# A nanobody at the helix and strand of a DUF5615 protein

A lysine stands at the end of a helix, near an exposed strand and its isoleucines. This is our site on a DUF5615 domain-containing protein from the Parcubacteria group, and our binder is a nanobody. Every structure and binding effect here, however plausible, is computed and not measured.

Target: MIAIIDEDLPRKLGGSLKKLGWGIKDVRDFGLGGKPDKEIISFAKECKAVLFSSDKDFANISKYPPKDYYGIVILDFPNEVSTDFIMEETERDLVKISPEDFKGNLIIIEPGKIRIRK

Starting nanobody: QVQLQESGGGLVQAGGSLRLSCAASGTISSSNGAGWYRQAPGKERELVAGINSGGYTYYADSVKGRFTISRDNAKNTVYLQMNSLKPEDTAVYYCAVWPPGGDGFVGEADYWGQGTQVTVSS

Here is the predicted structure of the unmutated complex.
């Protein structure tokens, strides 16, 4: 599976996911830093990839219907948490998600909680 | 319903190894995955290793490089290989299965084994 890492997430998260077997495309490496959300999610769709972001605008199902995409993962953590906390929580939560649950779905990861919108 | 039975615990000296097994009565392949949790006296139960239906693995930082989780679908069994054991690894170890999620919450363990004691002496 390929993960698109939005610029509001730490670059280190891409490195952690790569060690877990994900292909990684960080938007900052593709000239997409600072671009509108629509361009970011269109890039993910073109790559047939799962979008990882902390921007809750991508969780707006009227604006971005999950069925049109290959997976949308929102990391919803408090702003004061460390990069290491985000990486540890995300790795721990991703092990509990079946690979089949990404395509066409919205997944919201919070501290201690995983929600899926199918 | 899934019933789980852990085995392989015991007393071992620091630096030693143990292999835990978790045999399931129902098929694990219909689940999102399985994990090994541990609980030391006076502490909360924590996930130390997990493996999902896609073969992704998770390890807590305290066990990375020392513990290996594996799964044998034909035997409906999950294993935890524990190497280079430390006294801090002393705990009751529990196997749990994460049921498949529909729309809503995912990753909550519904079924647990009785646990197996691991004691690591210095």
């Amino acid at each position: 599976m390929i993960a698109i890492i939005d610029e509001d997430l730490p670059r280190k998260l891409g490195g952690s996911l790569k060690k877990l077997g994900w292909g990684i495309k960080d938007v900052r490496d593709f000239g997409l830093g600072g671009k509108p959300d629509k361009e970011i999610i269109s890039f993910a769709k073109e790559c047939k990839a799962v979008l990882f972001s902390s921007d809750k605008d991508f969780a707006n199902i009227s604006k971005y219907p999950p069925k049109d995409y290959y997976g949308i993962v929102i990391l919803d953590f408090p702003n004061e948490v460390s990069t290491d906390f985000i990486m540890e929580e995300t790795e721990r939560d991703l092990v509990k998600i079946s690979p089949e649950d990404f395509k066409g779905n919205l997944i919201i990861i919070e501290p201690g909680k995983i929600r899926i919108r199918k | 319903q899934v019933q789980l039975q852990e085995s392989g615990g015991g007393l071992v000296q620091a630096g030693g190894s143990l292999r835990l097994s978790c045999a399931a009565s129902g098929t694990i392949s219909s689940s999102n995955g399985a994990g090994w949790y541990r609980q030391a006296p006076g502490k909360e139960r924590e996930l130390v290793a997990g493996i999902n239906s896609g073969g992704y693995t998770y390890y807590a930082d305290s066990v990375k490089g020392r513990f290996t989780i594996s799964r044998d679908n034909a035997k409906n069994t999950v294993y935890l290989q524990m190497n280079s054991l430390k006294p801090e690894d002393t705990a009751v170890y529990y196997c749990a299965v994460w049921p498949p999620g529909g729309d809503g919450f995912v990753g909550e363990a519904d079924y647990w084994g009785q646990g197996t004691q691991v004691t690591v002496s210095s």

Numbering runs sequentially along each chain, with no antibody scheme. At the start, binder W98 rests on that lysine, target K96, while CDR2 covers the helix and CDR3 pairs with the strand. Each round alters the working design, the best so far, and swap positions are always the binder's.

## The loop margins and the helix face

Is there any binding benefit from S to K at position 31, G to P at 33 and E to I at 108, where none of the old residues steadily touches the target? None: a large loss is predicted. No reliable pose emerges, and the contacts offer no explanation.

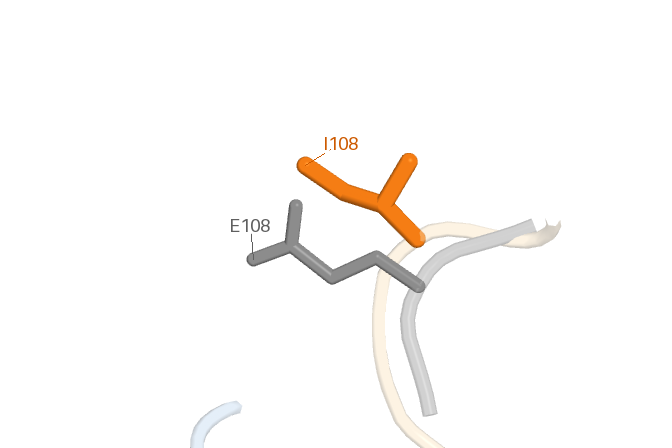
E to I at 108 on the earlier pose, with old side chains gray, new ones orange and target residues blue, though none is near enough to draw here. Each close-up shows one of several predicted models, with close polar atoms joined by dashes; the text counts only contacts that most of the models share.

Where do we land with Y to F at 58, P to L at 100 and V to A at 106? Y58 lies on target E91, R92 and V95, P100 has no steady partner, and V106 meets target I114 and I116. The prediction falls far below the working design. With the pose uncertain, we cannot blame any one swap.

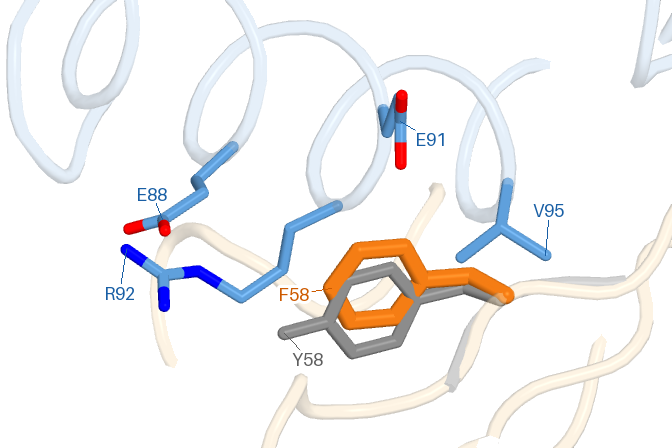
Y to F at 58 on the earlier pose, beside target E91, R92 and V95.

What is the likely effect of G to P at 33, V to A at 106 and E to I at 108, of which only the valine holds the target? Likely a large loss in binding. The model cannot place this variant with confidence.

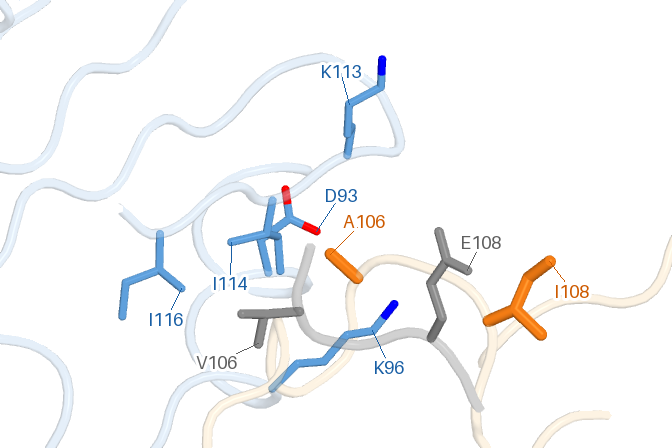
The swaps at 106 and 108 on the earlier pose, near target K96, I114 and I116.

Does anything come of S to V at 53, Y to F at 58 and E to I at 108? S53 hydrogen-bonds to target S98, Y58 covers the helix, and E108 is free. Predicted binding is far worse, with no dependable pose. Valine cannot make serine's hydrogen bond, which may contribute.

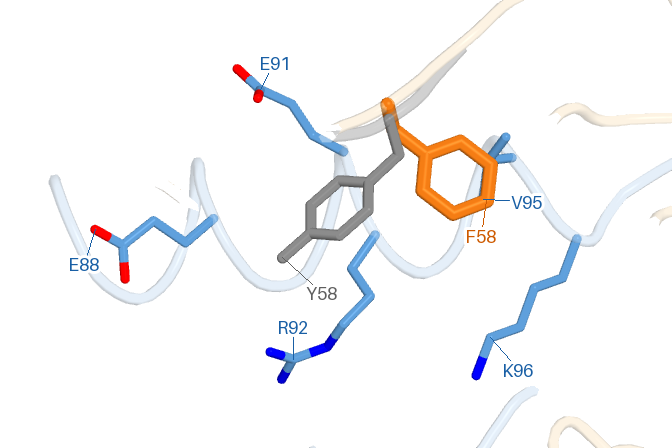
Y to F at 58 on the earlier pose, facing target E88, E91, R92 and V95.

Where do G to P at 33, P to I at 99 and E to I at 108, all at positions without steady contacts, leave us? Above the working design in the prediction, so all three carry forward. The pose shifts: P33 settles against target K96 and I97, and I108 against target I114 and I116. Binder Y37 gains a hydrogen bond to target K96, while N32 loses its own. I99 finds no steady partner, yet the other two swaps have already failed together, so it may matter by reshaping CDR3.

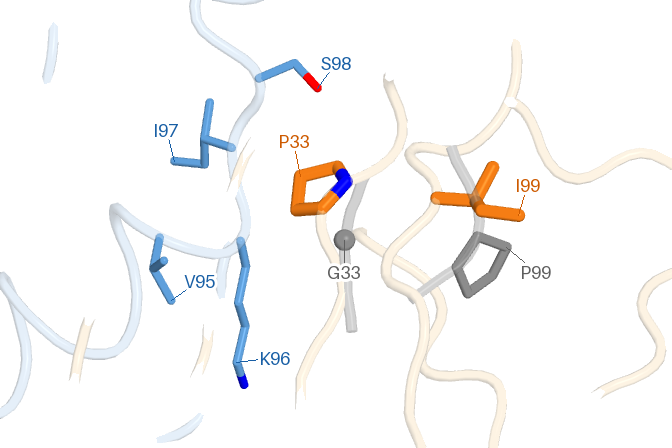
G to P at 33 and P to I at 99, with target V95, K96, I97 and S98.

## The strand edge and its neighbours

What should we expect from G to E at 50, Y to G at 56 and G to F at 104? G50 grazes target V95, Y56 rests on target L20 and G21, and G104 bonds backbone to backbone with target K118. Likely a large loss in binding, with no settled pose. Filling glycine sites may cause crowding, and deleting the ring removes a packing surface.

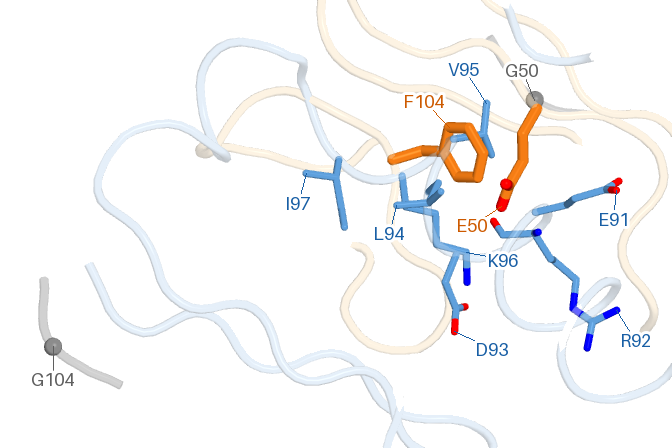
The swaps at 50 and 104 on the earlier pose, near target R92, V95 and K96.

Is there a benefit in S to Y at 53, I to W at 108 and D to W at 110? S53 now hydrogen-bonds to target E100, I108 lies on the strand's isoleucines, and D110 brushes target K96. None: the predicted loss is large and the pose unresolved. So much aromatic bulk may not fit.

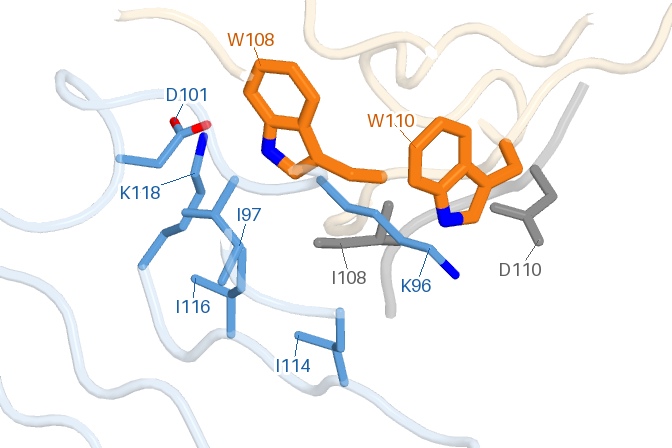
The swaps at 108 and 110 on the earlier pose, near target K96, I114 and I116.

Where does a variant with P to W at 33, G to W at 104 and F to D at 105 land? P33 touches target K96 and I97, G104 bonds to target K118, and F105 lies across target I108, R115, I116 and R117. Far below the working design, by prediction. No pose is trustworthy, perhaps because tryptophans crowd places that held small residues.

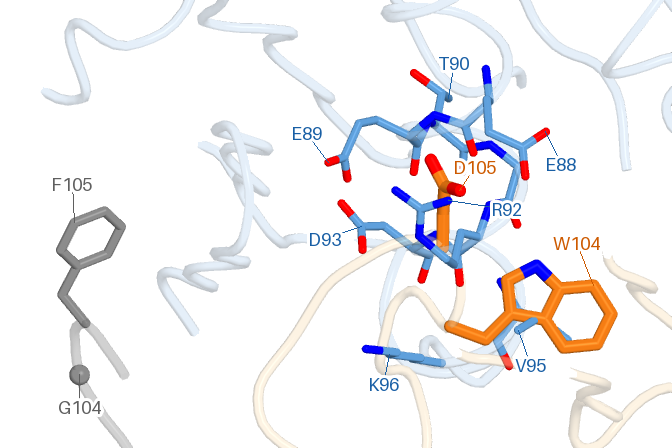
The swaps at 104 and 105 on the earlier pose, with target R92, V95 and K96.

What is the likely effect of W to D at 98, F to E at 105 and V to A at 106? W98 leans on target K96, F105 covers the strand, and V106 pairs with the backbone of target I116. Likely a large loss, and the placement is uncertain. Aspartate complements lysine's charge but cannot cover its carbon chain as tryptophan does.

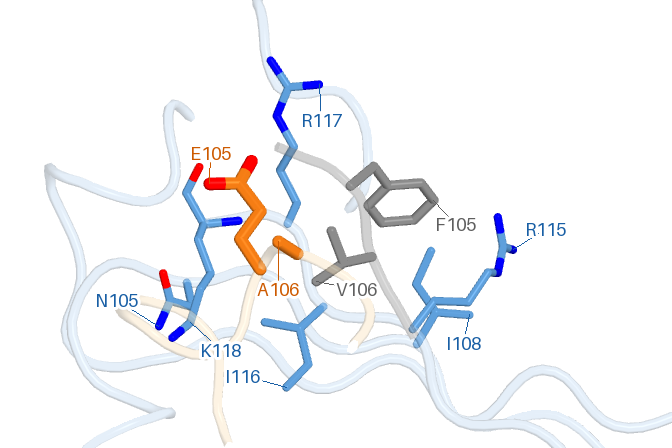
The swaps at 105 and 106 on the earlier pose, along target R115, I116 and R117.

Any benefit if W to D at 98 and V to A at 106, removing those same side chains, come with Y to F at 58? Y58 covers the helix and now hydrogen-bonds to target E88. None: predicted binding drops far, again without a credible pose. Losing W98 is a shared suspect, though never tested alone.

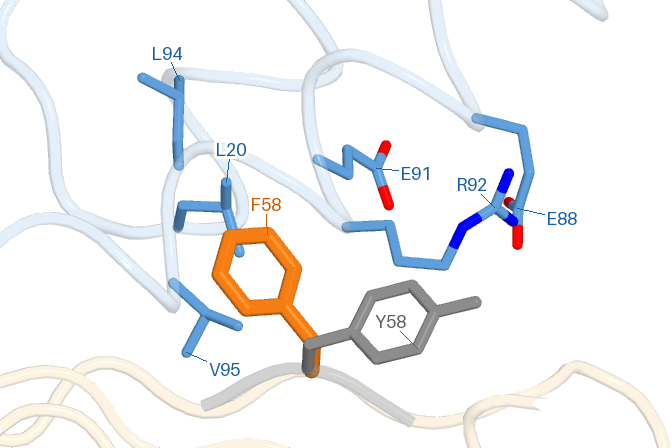
Y to F at 58 on the earlier pose, beside target E88, E91, R92 and V95.

Where do we land with Y to F at 58, F to E at 105 and I to E at 108, changing a ring on the helix and hydrophobic side chains on the strand? Above the working design in the prediction, and all three stay. F58 keeps the helix packing without the hydroxyl, E105 lies against target K113, and E108, the original residue, has no steady contact. The pose shifts, with binder N52 bonding to the backbone of target L20 and Y56 reaching target K19. Glutamate may suit the positively charged strand, but the credit is shared.

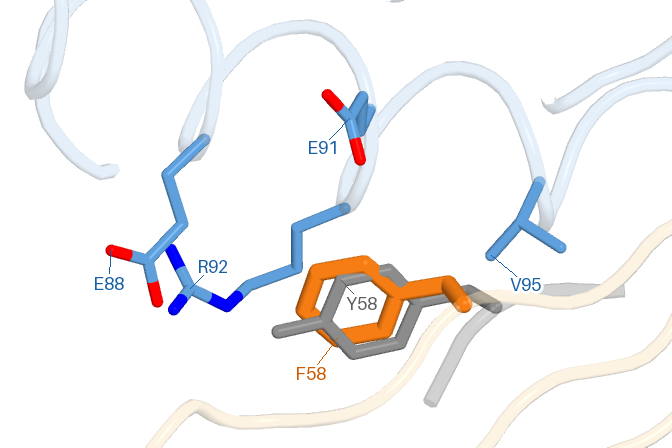
Y to F at 58, against target E88, E91, R92 and V95.

What follows from G to S at 50, G to I at 104 and V to P at 106? G50 skims target V95, while G104 and V106 pair with the backbones of target I116 and I114. Likely a large loss in binding, with the pose in doubt. Proline lacks a backbone NH, so it could break that pairing.

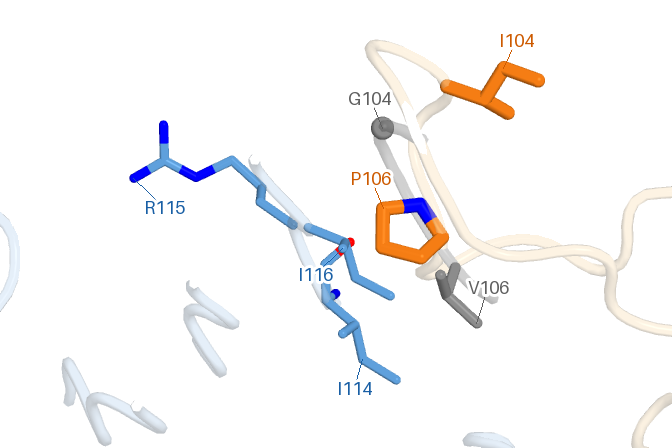
The swaps at 104 and 106, along target I114, R115 and I116.

## The CDR3 turn and its flank

Any benefit from G to V at 102 alone, where glycine lightly touches target I116 and K118? None: it is a predicted liability. V102 finds no steady partner, and binder N52 and Y56 let go of target L20 and K19. The turn may need glycine's flexibility.

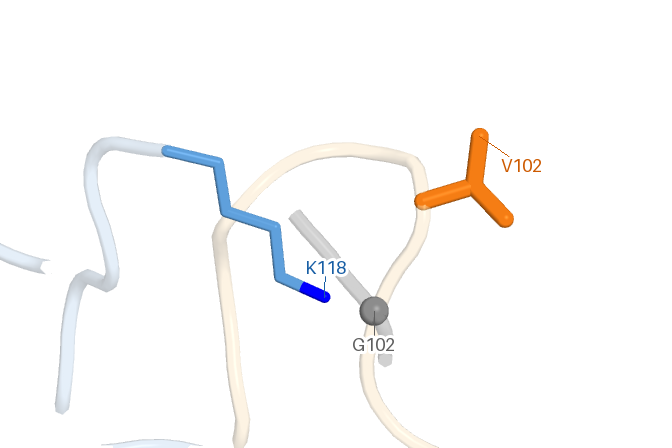
G to V at 102, near target K118.

Where does G to S at 101 land, given that this glycine's backbone hydrogen-bonds to target D101? Below the working design, as modelled. The bond disappears, and the same CDR2 contacts slip. Even a small side chain seems to disturb this turn.

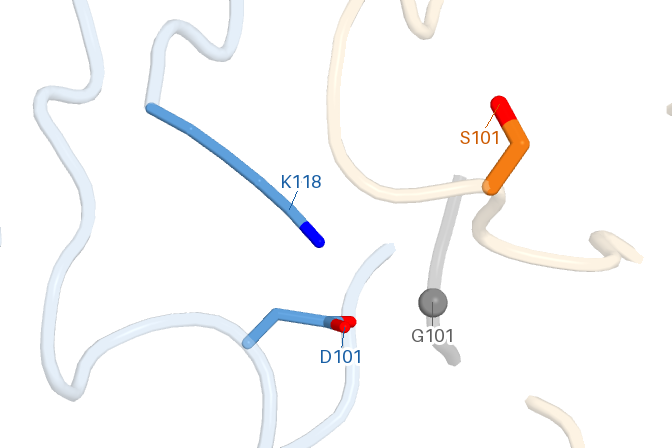
G to S at 101, with target D101 and K118.

What is the likely effect of V to A at 106 alone, where valine bonds to the backbone of target I114 and rests on target I116? Likely a gain in binding, so we keep it. A106 preserves the bond and touches both isoleucines, perhaps because a smaller side chain lets the strands sit closer. Its earlier failures came with other swaps and on other backgrounds.

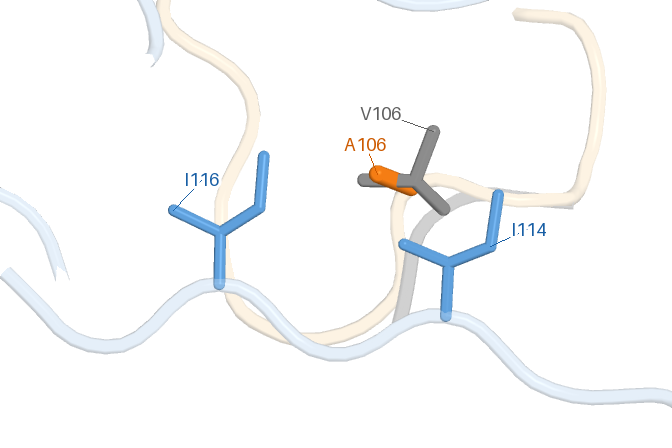
V to A at 106, against target I114 and I116.

## The rim of the site

Is there any benefit from S to K at 31, T to A at 57 and E to I at 108? Only T57 touches the target, faintly, at K19 and L20. None: a large loss is predicted. K31 stays free, A57 grazes target L20, and I108 reaches target K96, I114 and I116. However, binder P100 and G101 lose their hold, so the new packing may cost the turn its fit.

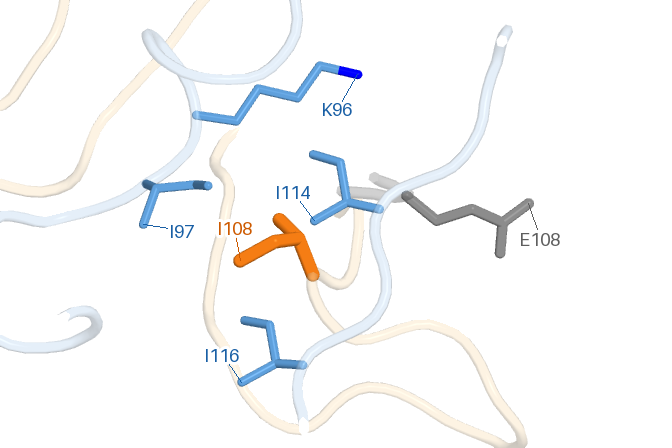
E to I at 108, the old binder overlaid on the new pose, with target K96, I114 and I116.

Where do T to A at 57, G to I at 101 and E to I at 108 land? T57 makes its faint contact, G101 bonds to target D101, and E108 is free. Far below the working design, by prediction. I108 packs as before, but A57 and I101 have no steady partners, and the shifted pose costs CDR2 contacts. Replacing G101 probably contributes, since serine also hurt there.

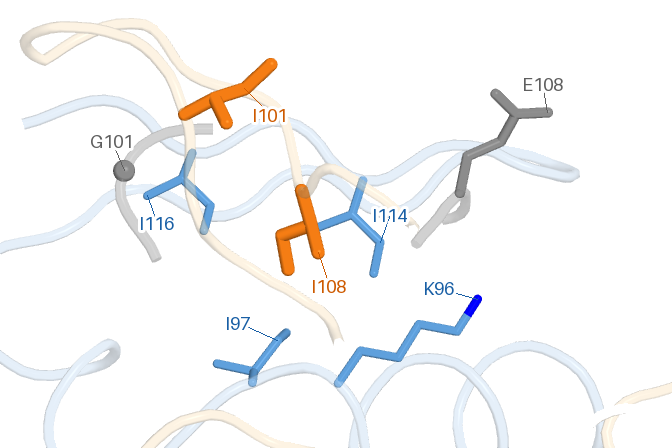
The swaps at 101 and 108, the old binder overlaid on the new pose, near target K96, I114 and I116.

What should S to V at 53 do alone, when the serine merely brushes target P99? It likely causes a large loss in binding, and no reliable pose remains. So light a contact does not explain this, though a branched hydrophobic side chain may suit this polar rim poorly.

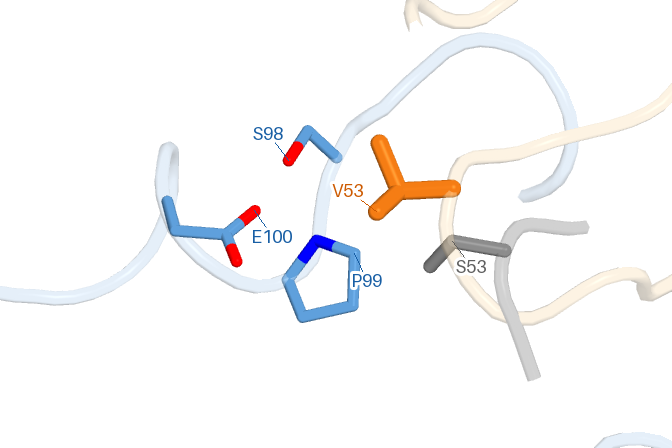
S to V at 53, near target S98, P99 and E100.

Any benefit when S to V at 53, beside target P99, joins S to K at 31 and E to I at 108, both without steady contacts? None: predicted binding is far worse. K31 and V53 only skim the region around target S98, and I108 packs again. The pose shifts and CDR2 loses target K19, L20 and E88, with valine a likely contributor.

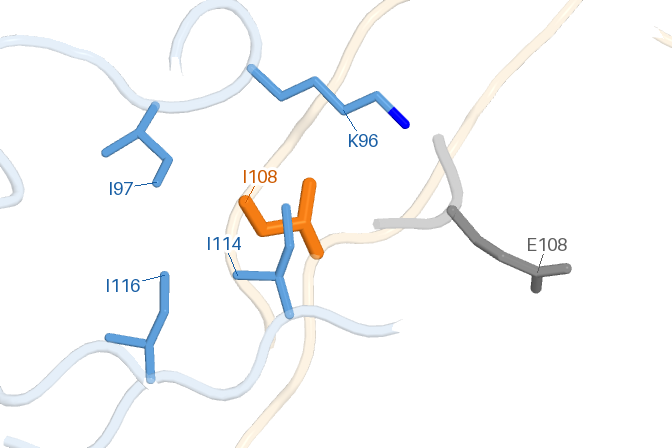
E to I at 108, the old binder overlaid on the new pose, beside target K96, I114 and I116.

## The whole interface

The best design carries P33, F58, I99, E105 and A106. It is predicted to bind far better than the start, with a confidently modelled interface.

Final nanobody: QVQLQESGGGLVQAGGSLRLSCAASGTISSSNPAGWYRQAPGKERELVAGINSGGYTFYADSVKGRFTISRDNAKNTVYLQMNSLKPEDTAVYYCAVWIPGGDGEAGEADYWGQGTQVTVSS

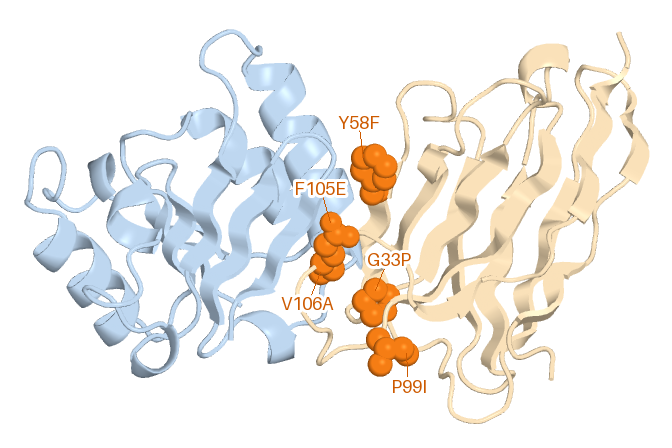
The final complex, with target pale blue, binder pale orange and changed side chains as orange spheres.

What does this target want? The predictions favor rings on its helices: binder F58 over target E88, E91, R92 and V95, Y56 on target K19 to G21, and P33 and W98 against target K96. Binder N52 adds a hydrogen bond to the backbone of target L20.

Along target I114 and I116, they favor backbone pairing through small residues, binder G104 and A106, with glycines at 101 and 102 in the turn. Glutamates at binder 105 and 108 and isoleucine at 99 belong to the best design, though none is tested alone.

The predictions disfavor valine at binder 53 and replacing the turn's glycines. Less certainly, they warn against bulk at 104, proline at 106 and losing W98. Extra hydrophobic contact at 108 appears in both better and worse variants, so it seems worthwhile only when the rest of the interface can accommodate it.